The target was the bacterial periplasmic mercury ion-binding protein.

Target sequence: MKKIALLTLLALTSLTAFAKQQTVTLVVPTMNCVTCPFTVKKALQNVEGVSKAEVTFETKLAVVTFDDEKTTVNTLTEATKNVGYPSTIK

Starting antibody Fv, numbered sequentially along each chain: VH: QVQLVQSGAEVKKPGASVKVSCKAFGYTFTNKVMHWVRQAPGQGLEWVGWIFPATGETRYAQKFQGRVTMTRDTSISTAYMELSRLRSDDTAVYYCARHSNSEDGDSTLYWGQGTMVTVSS VL: DIQMTQSPSSVSASVGDRVTIACQASQSIDNILNWYQQRPGKAPQLLIYKASSLHSGVPSRFSGSGSGTDFTLTINSLQPEDFATYYCQQLYSEPLTFGGGTKLEIK

Here is the predicted structure of the unmutated complex.
Amino acid sequence: MKKIALLTLLALTSLTAFAKQQTVTLVVPTMNCVTCPFTVKKALQNVEGVSKAEVTFETKLAVVTFDDEKTTVNTLTEATKNVGYPSTIK
Amino acid sequence: QVQLVQSGAEVKKPGASVKVSCKAFGYTFTNKVMHWVRQAPGQGLEWVGWIFPATGETRYAQKFQGRVTMTRDTSISTAYMELSRLRSDDTAVYYCARHSNSEDGDSTLYWGQGTMVTVSS
Amino acid sequence: DIQMTQSPSSVSASVGDRVTIACQASQSIDNILNWYQQRPGKAPQLLIYKASSLHSGVPSRFSGSGSGTDFTLTINSLQPEDFATYYCQQLYSEPLTFGGGTKLEIK
């Protein structure tokens, strides 16, 4: 009984957390340097509602987790464009 | 218009320290990586390291670890490079260089005018 | 560290000549390589990025090629203002190493 209730509570809390968070992958083809990800990551982190931004030089991808009630994909791509790194959704 | 203005020439004795400044104009200082590169007289270019002004994070070439410190003051859009325990082979022009990208994927360094540091007894 | 080897160290040529400068990386850097021109007494300026892409405002007589470890800069129809030293730089891995430079002298 108690063990089943704990697993049910964890499943519910995980489900509700995902329902408010979205994860998208942006293609950032102009990251042509090992230092480029720092600028892109900072631009994404400055957007209200972004909780995680993982930017990888080797793949030229930015994986962004955000609150879809606070921001949009268009806001994310504008943020990277404004610092010189245009991006598109994958 | 982007401009990087560096502090004036320095003459130092071995064992001293030098701090070179680089004031940025015409862009958002915190949004771009700032590199430092040096060039000894008649020699090639040597990368010293970089600072990211938004966070203060730095990376140094191994050769300079323990002797170089890069800092910034975001309130006056200025980056600094301090090199300690100077030797005669540290005599060089020291450049700051902002990392820049265009929408076409142009990735480059825009350079300051350079600061001559002469280390002599 | 990735070593960048430029050759020749100097070259003497006439106006109108075609000049080729080589740059070799000690390991693959894909195409993450820039070429710079440095005129006497001046800071370096970008010519080529991403091995073969011409920087805005650079004359079309400049071209770059290569990927992996072997790269070239070519100047077609050399002009008097091309008297300078040329450097390659890799931006693939820290430290961001430069080649030793090629000094181009006008006969």

All structures and binding effects described here were computed, not measured.

The first mutant combined heavy-chain S102M in CDR-H3 with light-chain L91K in CDR-L3. S102 had grazed target G84, while L91 had rested against target C33 and shared a backbone hydrogen bond with target V34. Predicted affinity was essentially unchanged, and the starting design remained the template. The lysine kept the backbone bond, which needs no particular side chain, but lost the packing on C33. Heavy-chain N101 also lost its hydrogen bond to target T30.

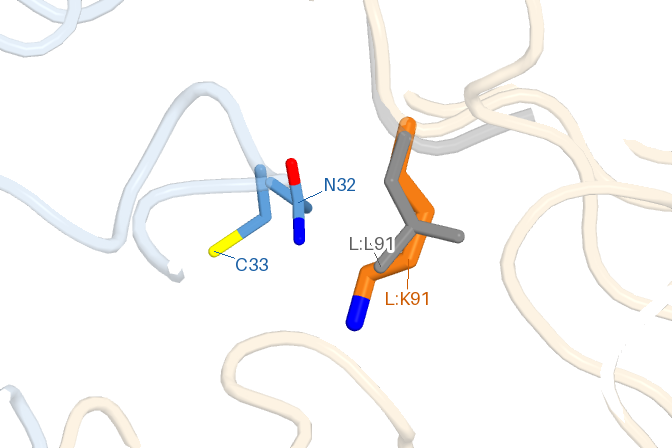
Light-chain L91K beside target N32 and C33, with the old side chain gray, the new one orange and target residues blue. These views use one predicted model apiece and draw its polar contacts as dashes; the description keeps to bonds found in a majority of the models.

The next mutant carried light-chain I32D/E94F. I32 in CDR-L1 had packed against target N32 and F57, and E94 in CDR-L3 had brushed target V34 and T35. Predicted affinity fell sharply, and the complex could not be modelled reliably. A carboxylate is probably a poor partner for the ring of F57, but the bulky phenylalanine at position 94 could also have been responsible.

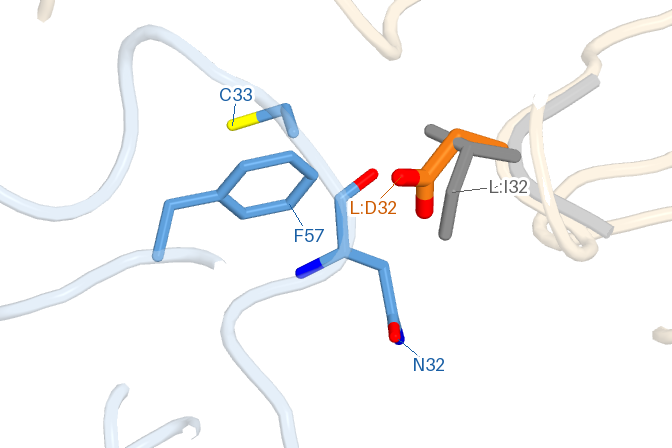
Light-chain I32D, laid onto the earlier design's pose, with target N32, C33 and F57.

Light-chain D30S altered a CDR-L1 residue that had no lasting contact with the target. This mutant ranked level with the template and was not kept. The serine made no stable contact either, suggesting that the charge here mattered little.

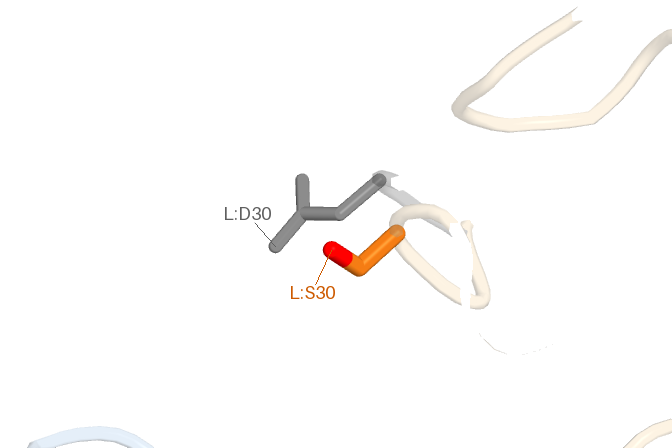
Light-chain D30S, with no target residue near enough to draw.

Heavy-chain N101G was then paired with light-chain L91D. N101 in CDR-H3 had hydrogen-bonded to the backbone of target T30 and leaned on target Y85, while L91 had contacted target C33 and V34. Predicted affinity rose, and this mutant became the template. D91 preserved both of the leucine's contacts, whereas G101 only skimmed target G84 and Y85. Nearby, heavy-chain S107 settled against target N32, and heavy-chain E103 left target P86. Glycine may have let the loop rearrange, and aspartate may have suited the polar backbone around V34, but their contributions could not be separated here.

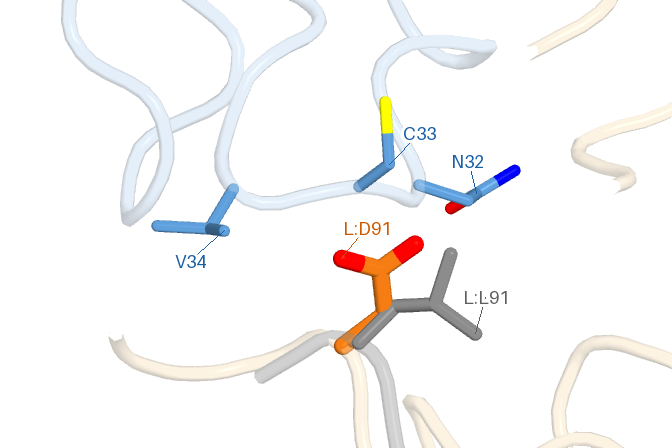
Light-chain L91D with target N32, C33 and V34.

Heavy-chain F52L/E103D shortened two side chains. F52 in CDR-H2 had lain against the helical target residues F38 and K42, and E103 in CDR-H3 had been in slight contact with target G84. The mutant ranked lower. L52 scarcely reached F38, while D103 behaved much as the glutamate had. The lost aromatic packing was the likelier cause, and a new hydrogen bond from heavy-chain S107 to target T30 did not make up the difference.

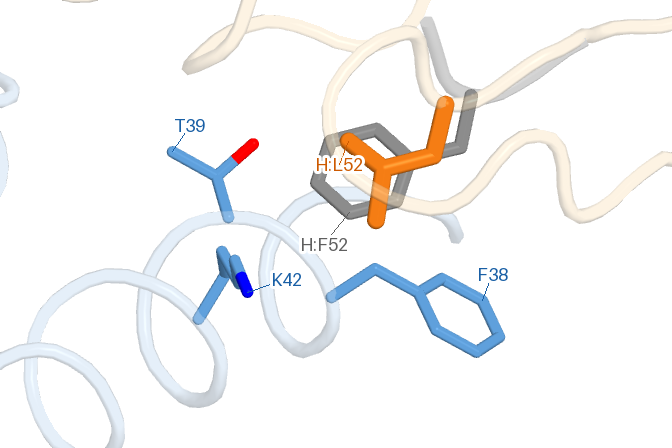
Heavy-chain F52L with target F38, T39 and K42.

Light-chain D91L/S93G restored the original leucine in CDR-L3 and removed a nearby side chain. D91 had contacted target C33 and V34, and S93 had just reached V34. Predicted affinity decreased. Both positions kept their contacts, although heavy-chain S107 came away from target N32 and heavy-chain F52 gained packing on target T39. Either the loss of aspartate or the added flexibility of glycine could have accounted for the decline.

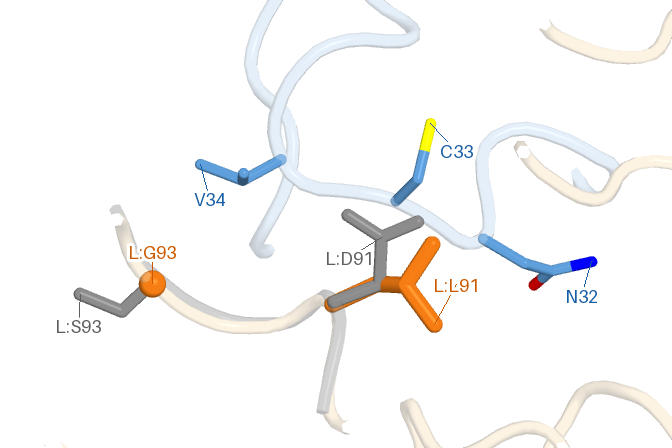
Light-chain D91L/S93G with target N32, C33 and V34.

Heavy-chain T55D placed a negative charge in CDR-H2, where the threonine had made no consistent target contact. Predicted affinity increased, and the change was carried forward. D55 formed a salt bridge with target K42, and the neighbouring heavy-chain E57 now did the same. Two carboxylates around the lysine's positive charge offered a plausible reason for the gain.

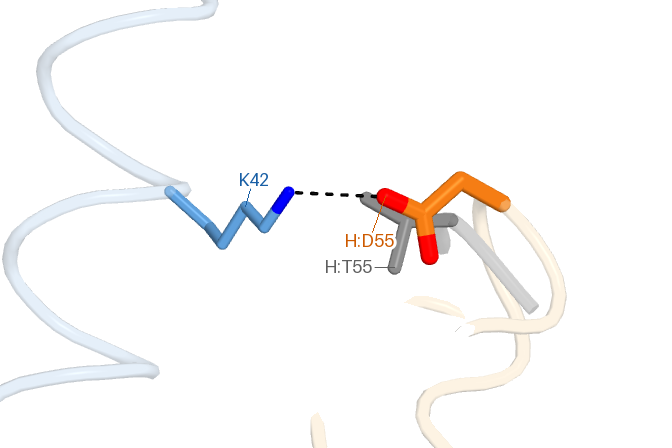
Heavy-chain T55D with target K42, the old binder laid onto the new pose.

In CDR-H1, heavy-chain K32H replaced a lysine that had donated a hydrogen bond to the backbone of target V83. The ranking hardly moved, so the template was retained. Histidine lost the bond and made only glancing contact with V83, which suggested that this bond was dispensable.

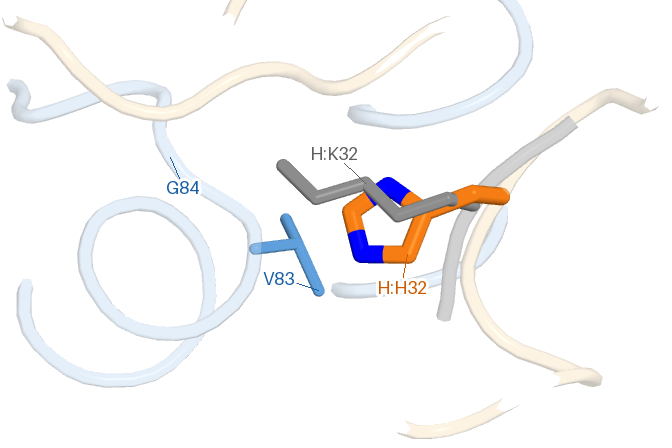
Heavy-chain K32H with target V83 and G84.

Light-chain D91L/S93D moved the aspartate two places along CDR-L3. In the current template, D91 had made a side-chain hydrogen bond to the backbone of target V34 in addition to its earlier contacts, while S93 had touched V34 only lightly. This mutant ranked far lower. Leucine could not form the extra bond, and D93 stayed at the margin. Packing was also lost between heavy-chain V33 and target F38, and between light-chain E94 and target V34. A carboxylate at position 93 apparently could not stand in for one at 91.

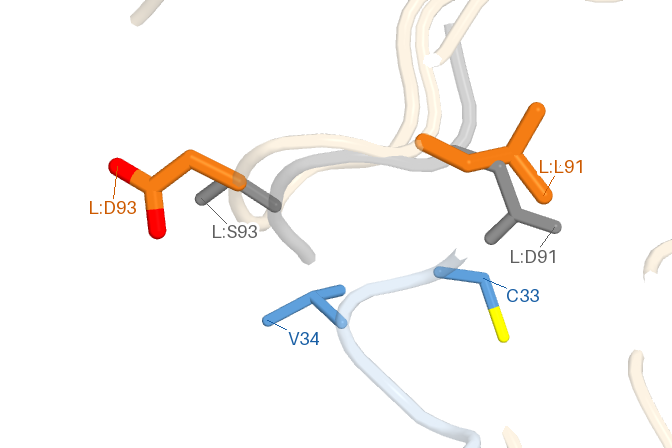
Light-chain D91L/S93D with target C33 and V34.

Light-chain K50R exchanged one basic residue for another in CDR-L2, where the lysine had rested on target N32. Predicted affinity held steady, and the change was not adopted. Arginine packed against the same residue, and its larger charged group seemed to add nothing.

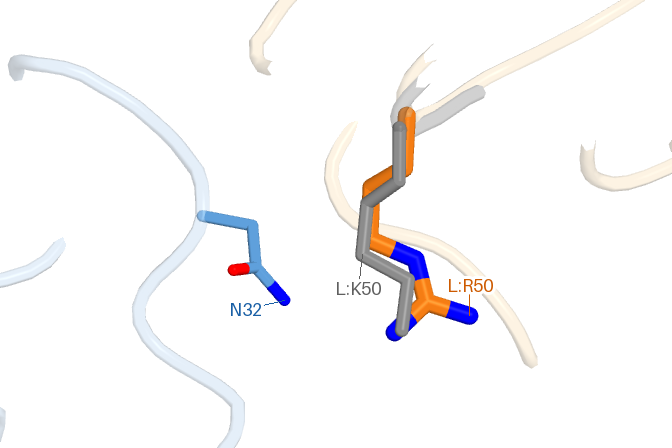
Light-chain K50R with target N32.

Light-chain E94M replaced the CDR-L3 glutamate, which by now lay against target V34, with an uncharged side chain of similar length. Predicted affinity fell. Methionine still packed against V34, but heavy-chain V33 lost its contact with target F38. The local contacts did not explain the result, although the glutamate may have helped to orient the surrounding loops.

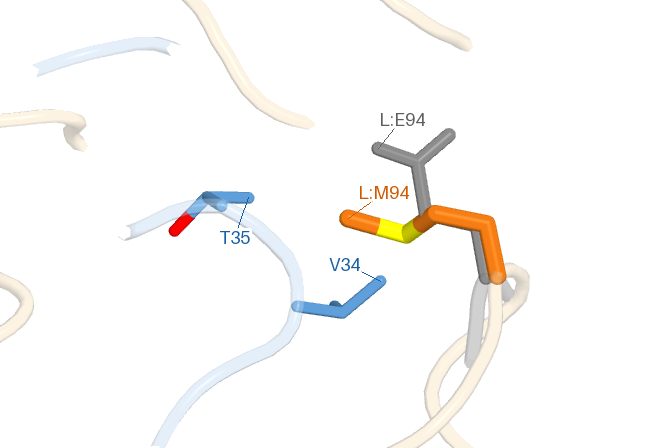
Light-chain E94M with target V34 and T35.

Another mutant joined heavy-chain K32Q to light-chain D30S. K32 had bonded to the backbone of target V83, whereas D30 had lacked a stable target partner. The pair ranked higher and became the template. Glutamine kept the V83 bond, S30 remained uninvolved, and heavy-chain S107 gained a hydrogen bond to the backbone of target T30. D30S alone had been neutral, albeit in an earlier template, so K32Q was the likelier contributor. Glutamine perhaps suited the site because it shed the positive charge while keeping the bond that histidine had lost.

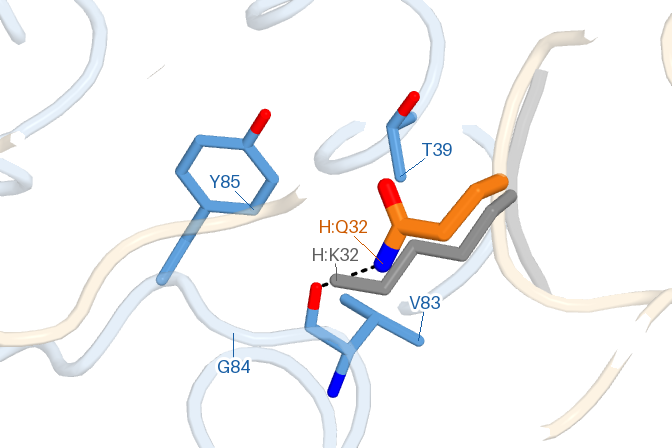
Heavy-chain K32Q with target T39, V83, G84 and Y85.

Heavy-chain V33G/S100N altered CDR-H1 and CDR-H3 together. V33 had nestled against target T35 and F38, and S100 had grazed target Y85. The result was a decrease in predicted affinity. G33 only brushed target T39, against which heavy-chain F52 now packed, and N100 found no lasting partner. Removing the valine probably left a gap against the target helix, though the change at position 100 may have contributed.

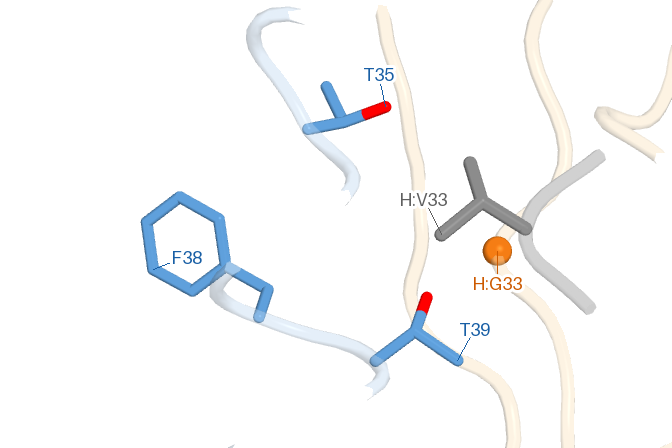
Heavy-chain V33G with target T35, F38 and T39.

Heavy-chain D55G was combined with light-chain L96I. D55 had formed a salt bridge with target K42, and L96 in CDR-L3 had made marginal contact with target V34. The mutant ranked about the same, and the template stood. I96 remained marginal, while the D55 salt bridge disappeared, as did the contacts of heavy-chain V33 with target F38 and heavy-chain S107 with target T30. This qualified the explanation for T55D: some of that gain may have come from removing threonine, or L96I may have offset a loss here.

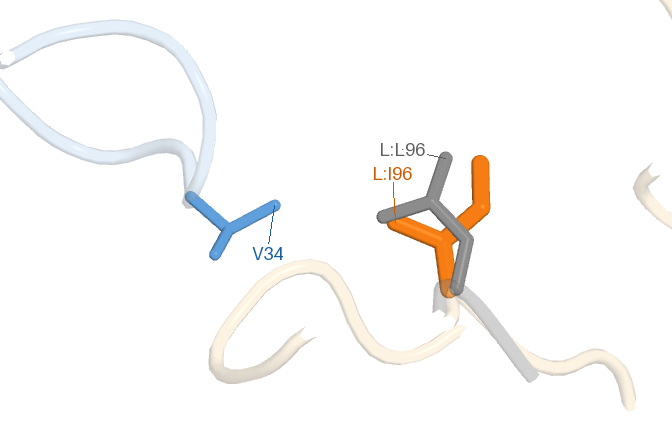
Light-chain L96I with target V34.

Heavy-chain H35Y/F52D enlarged a CDR-H1 residue and made a CDR-H2 residue acidic. H35 had only just reached target T35, while F52 had packed against target F38 and K42. Predicted affinity fell steeply. Y35 gained packing and a hydrogen bond with T35, and D52 formed a salt bridge with K42, yet heavy-chain positions 33, 52 and 57 all ceased to pack against F38. The new polar contacts probably could not repay the uncovering of that ring, although crowding by the tyrosine was also possible.

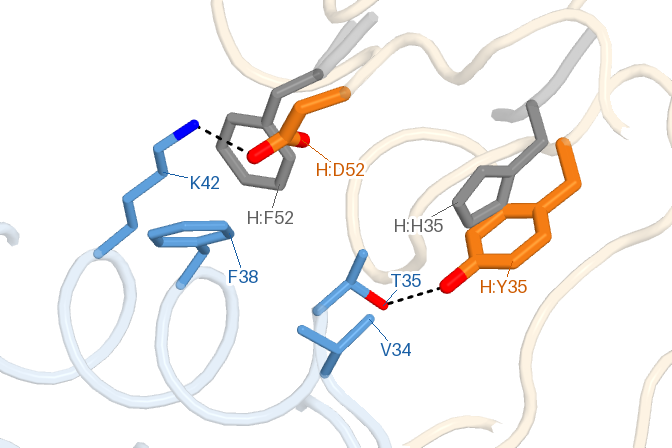
Heavy-chain H35Y/F52D with target V34, T35, F38 and K42.

Light-chain D91L was next made alone. The aspartate had packed against target C33 and bonded to the backbone of target V34 through both its main chain and its side chain. The mutant ranked below the template. Leucine retained all but the side-chain bond, while contacts were lost from heavy-chain V33 to target F38, heavy-chain S107 to target T30, and light-chain E94 to target V34. This isolated the value of D91. Since the earlier mutant containing lysine had ranked level with leucine, a specific hydrogen bond seemed a better explanation than charge alone.

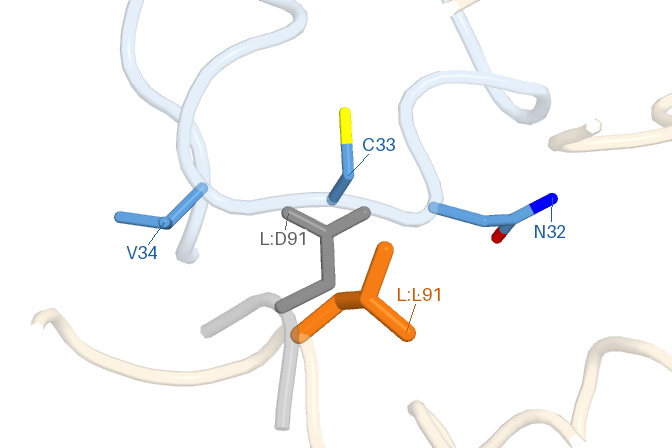
Light-chain D91L with target N32, C33 and V34.

Heavy-chain S107A removed a hydroxyl from CDR-H3. The serine had hydrogen-bonded to the backbone of target T30 and packed against target N32 and C33. Predicted affinity showed no clear change, and the template kept its serine. Alanine retained only the C33 contact, implying that the hydroxyl gave little net benefit, perhaps because water could satisfy the same backbone group.

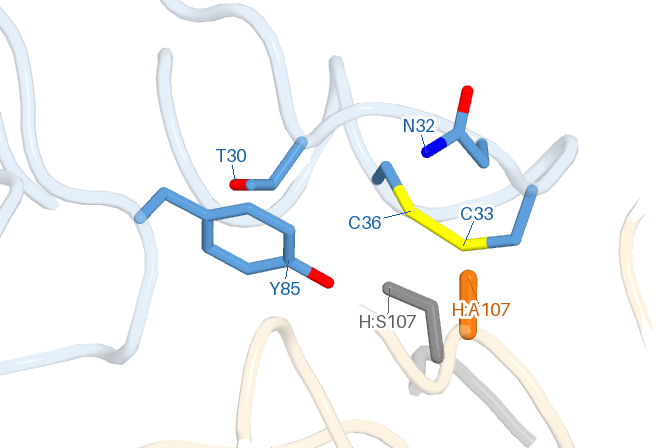
Heavy-chain S107A with target T30, N32, C33, C36 and Y85.

The best design overall carried heavy-chain K32Q/T55D/N101G and light-chain D30S/L91D. It ranked far higher than the starting Fv, and its interface was predicted with confidence.

Final design: VH: QVQLVQSGAEVKKPGASVKVSCKAFGYTFTNQVMHWVRQAPGQGLEWVGWIFPADGETRYAQKFQGRVTMTRDTSISTAYMELSRLRSDDTAVYYCARHSGSEDGDSTLYWGQGTMVTVSS VL: DIQMTQSPSSVSASVGDRVTIACQASQSISNILNWYQQRPGKAPQLLIYKASSLHSGVPSRFSGSGSGTDFTLTINSLQPEDFATYYCQQDYSEPLTFGGGTKLEIK

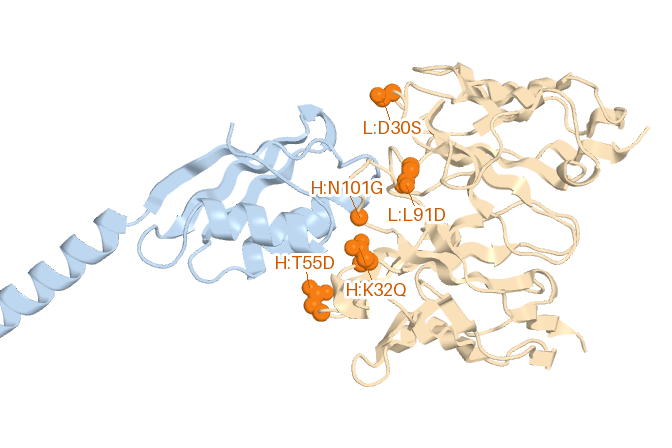
The whole final complex, with the target pale blue, the binder pale orange and the side chains that differ from the start as orange spheres.

Taken together, the predictions favored a binder that covered the target helix with nonpolar side chains and met the adjoining loop with a well-placed hydrogen-bond acceptor. Heavy-chain V33, W50 and F52 surrounded target F38, with valine preferred at 33 and an aromatic ring at 52, although both preferences came from double mutants. Light-chain position 91 favored aspartate, which could bond to the backbone of target V34, and position 94 favored glutamate over methionine. Acidic heavy-chain residues at 55 and 57 suited target K42, though the D55 salt bridge did not appear essential. Heavy-chain Q32, facing the backbone of target V83, and G101 each arrived as half of a favorable pair. Heavy-chain W50 and H99 and light-chain Y92 also lined the interface but were never varied.

Light-chain positions 30 and 50 and heavy-chain position 107 tolerated the changes tried. The predictions disfavored mutants that stripped packing from target F38, returned light-chain 91 to leucine, or combined an acid at light-chain 32, beside target F57, with a bulky ring at light-chain 94. Added salt bridges and hydrogen bonds did not rescue predicted affinity when the packing around F38 was lost.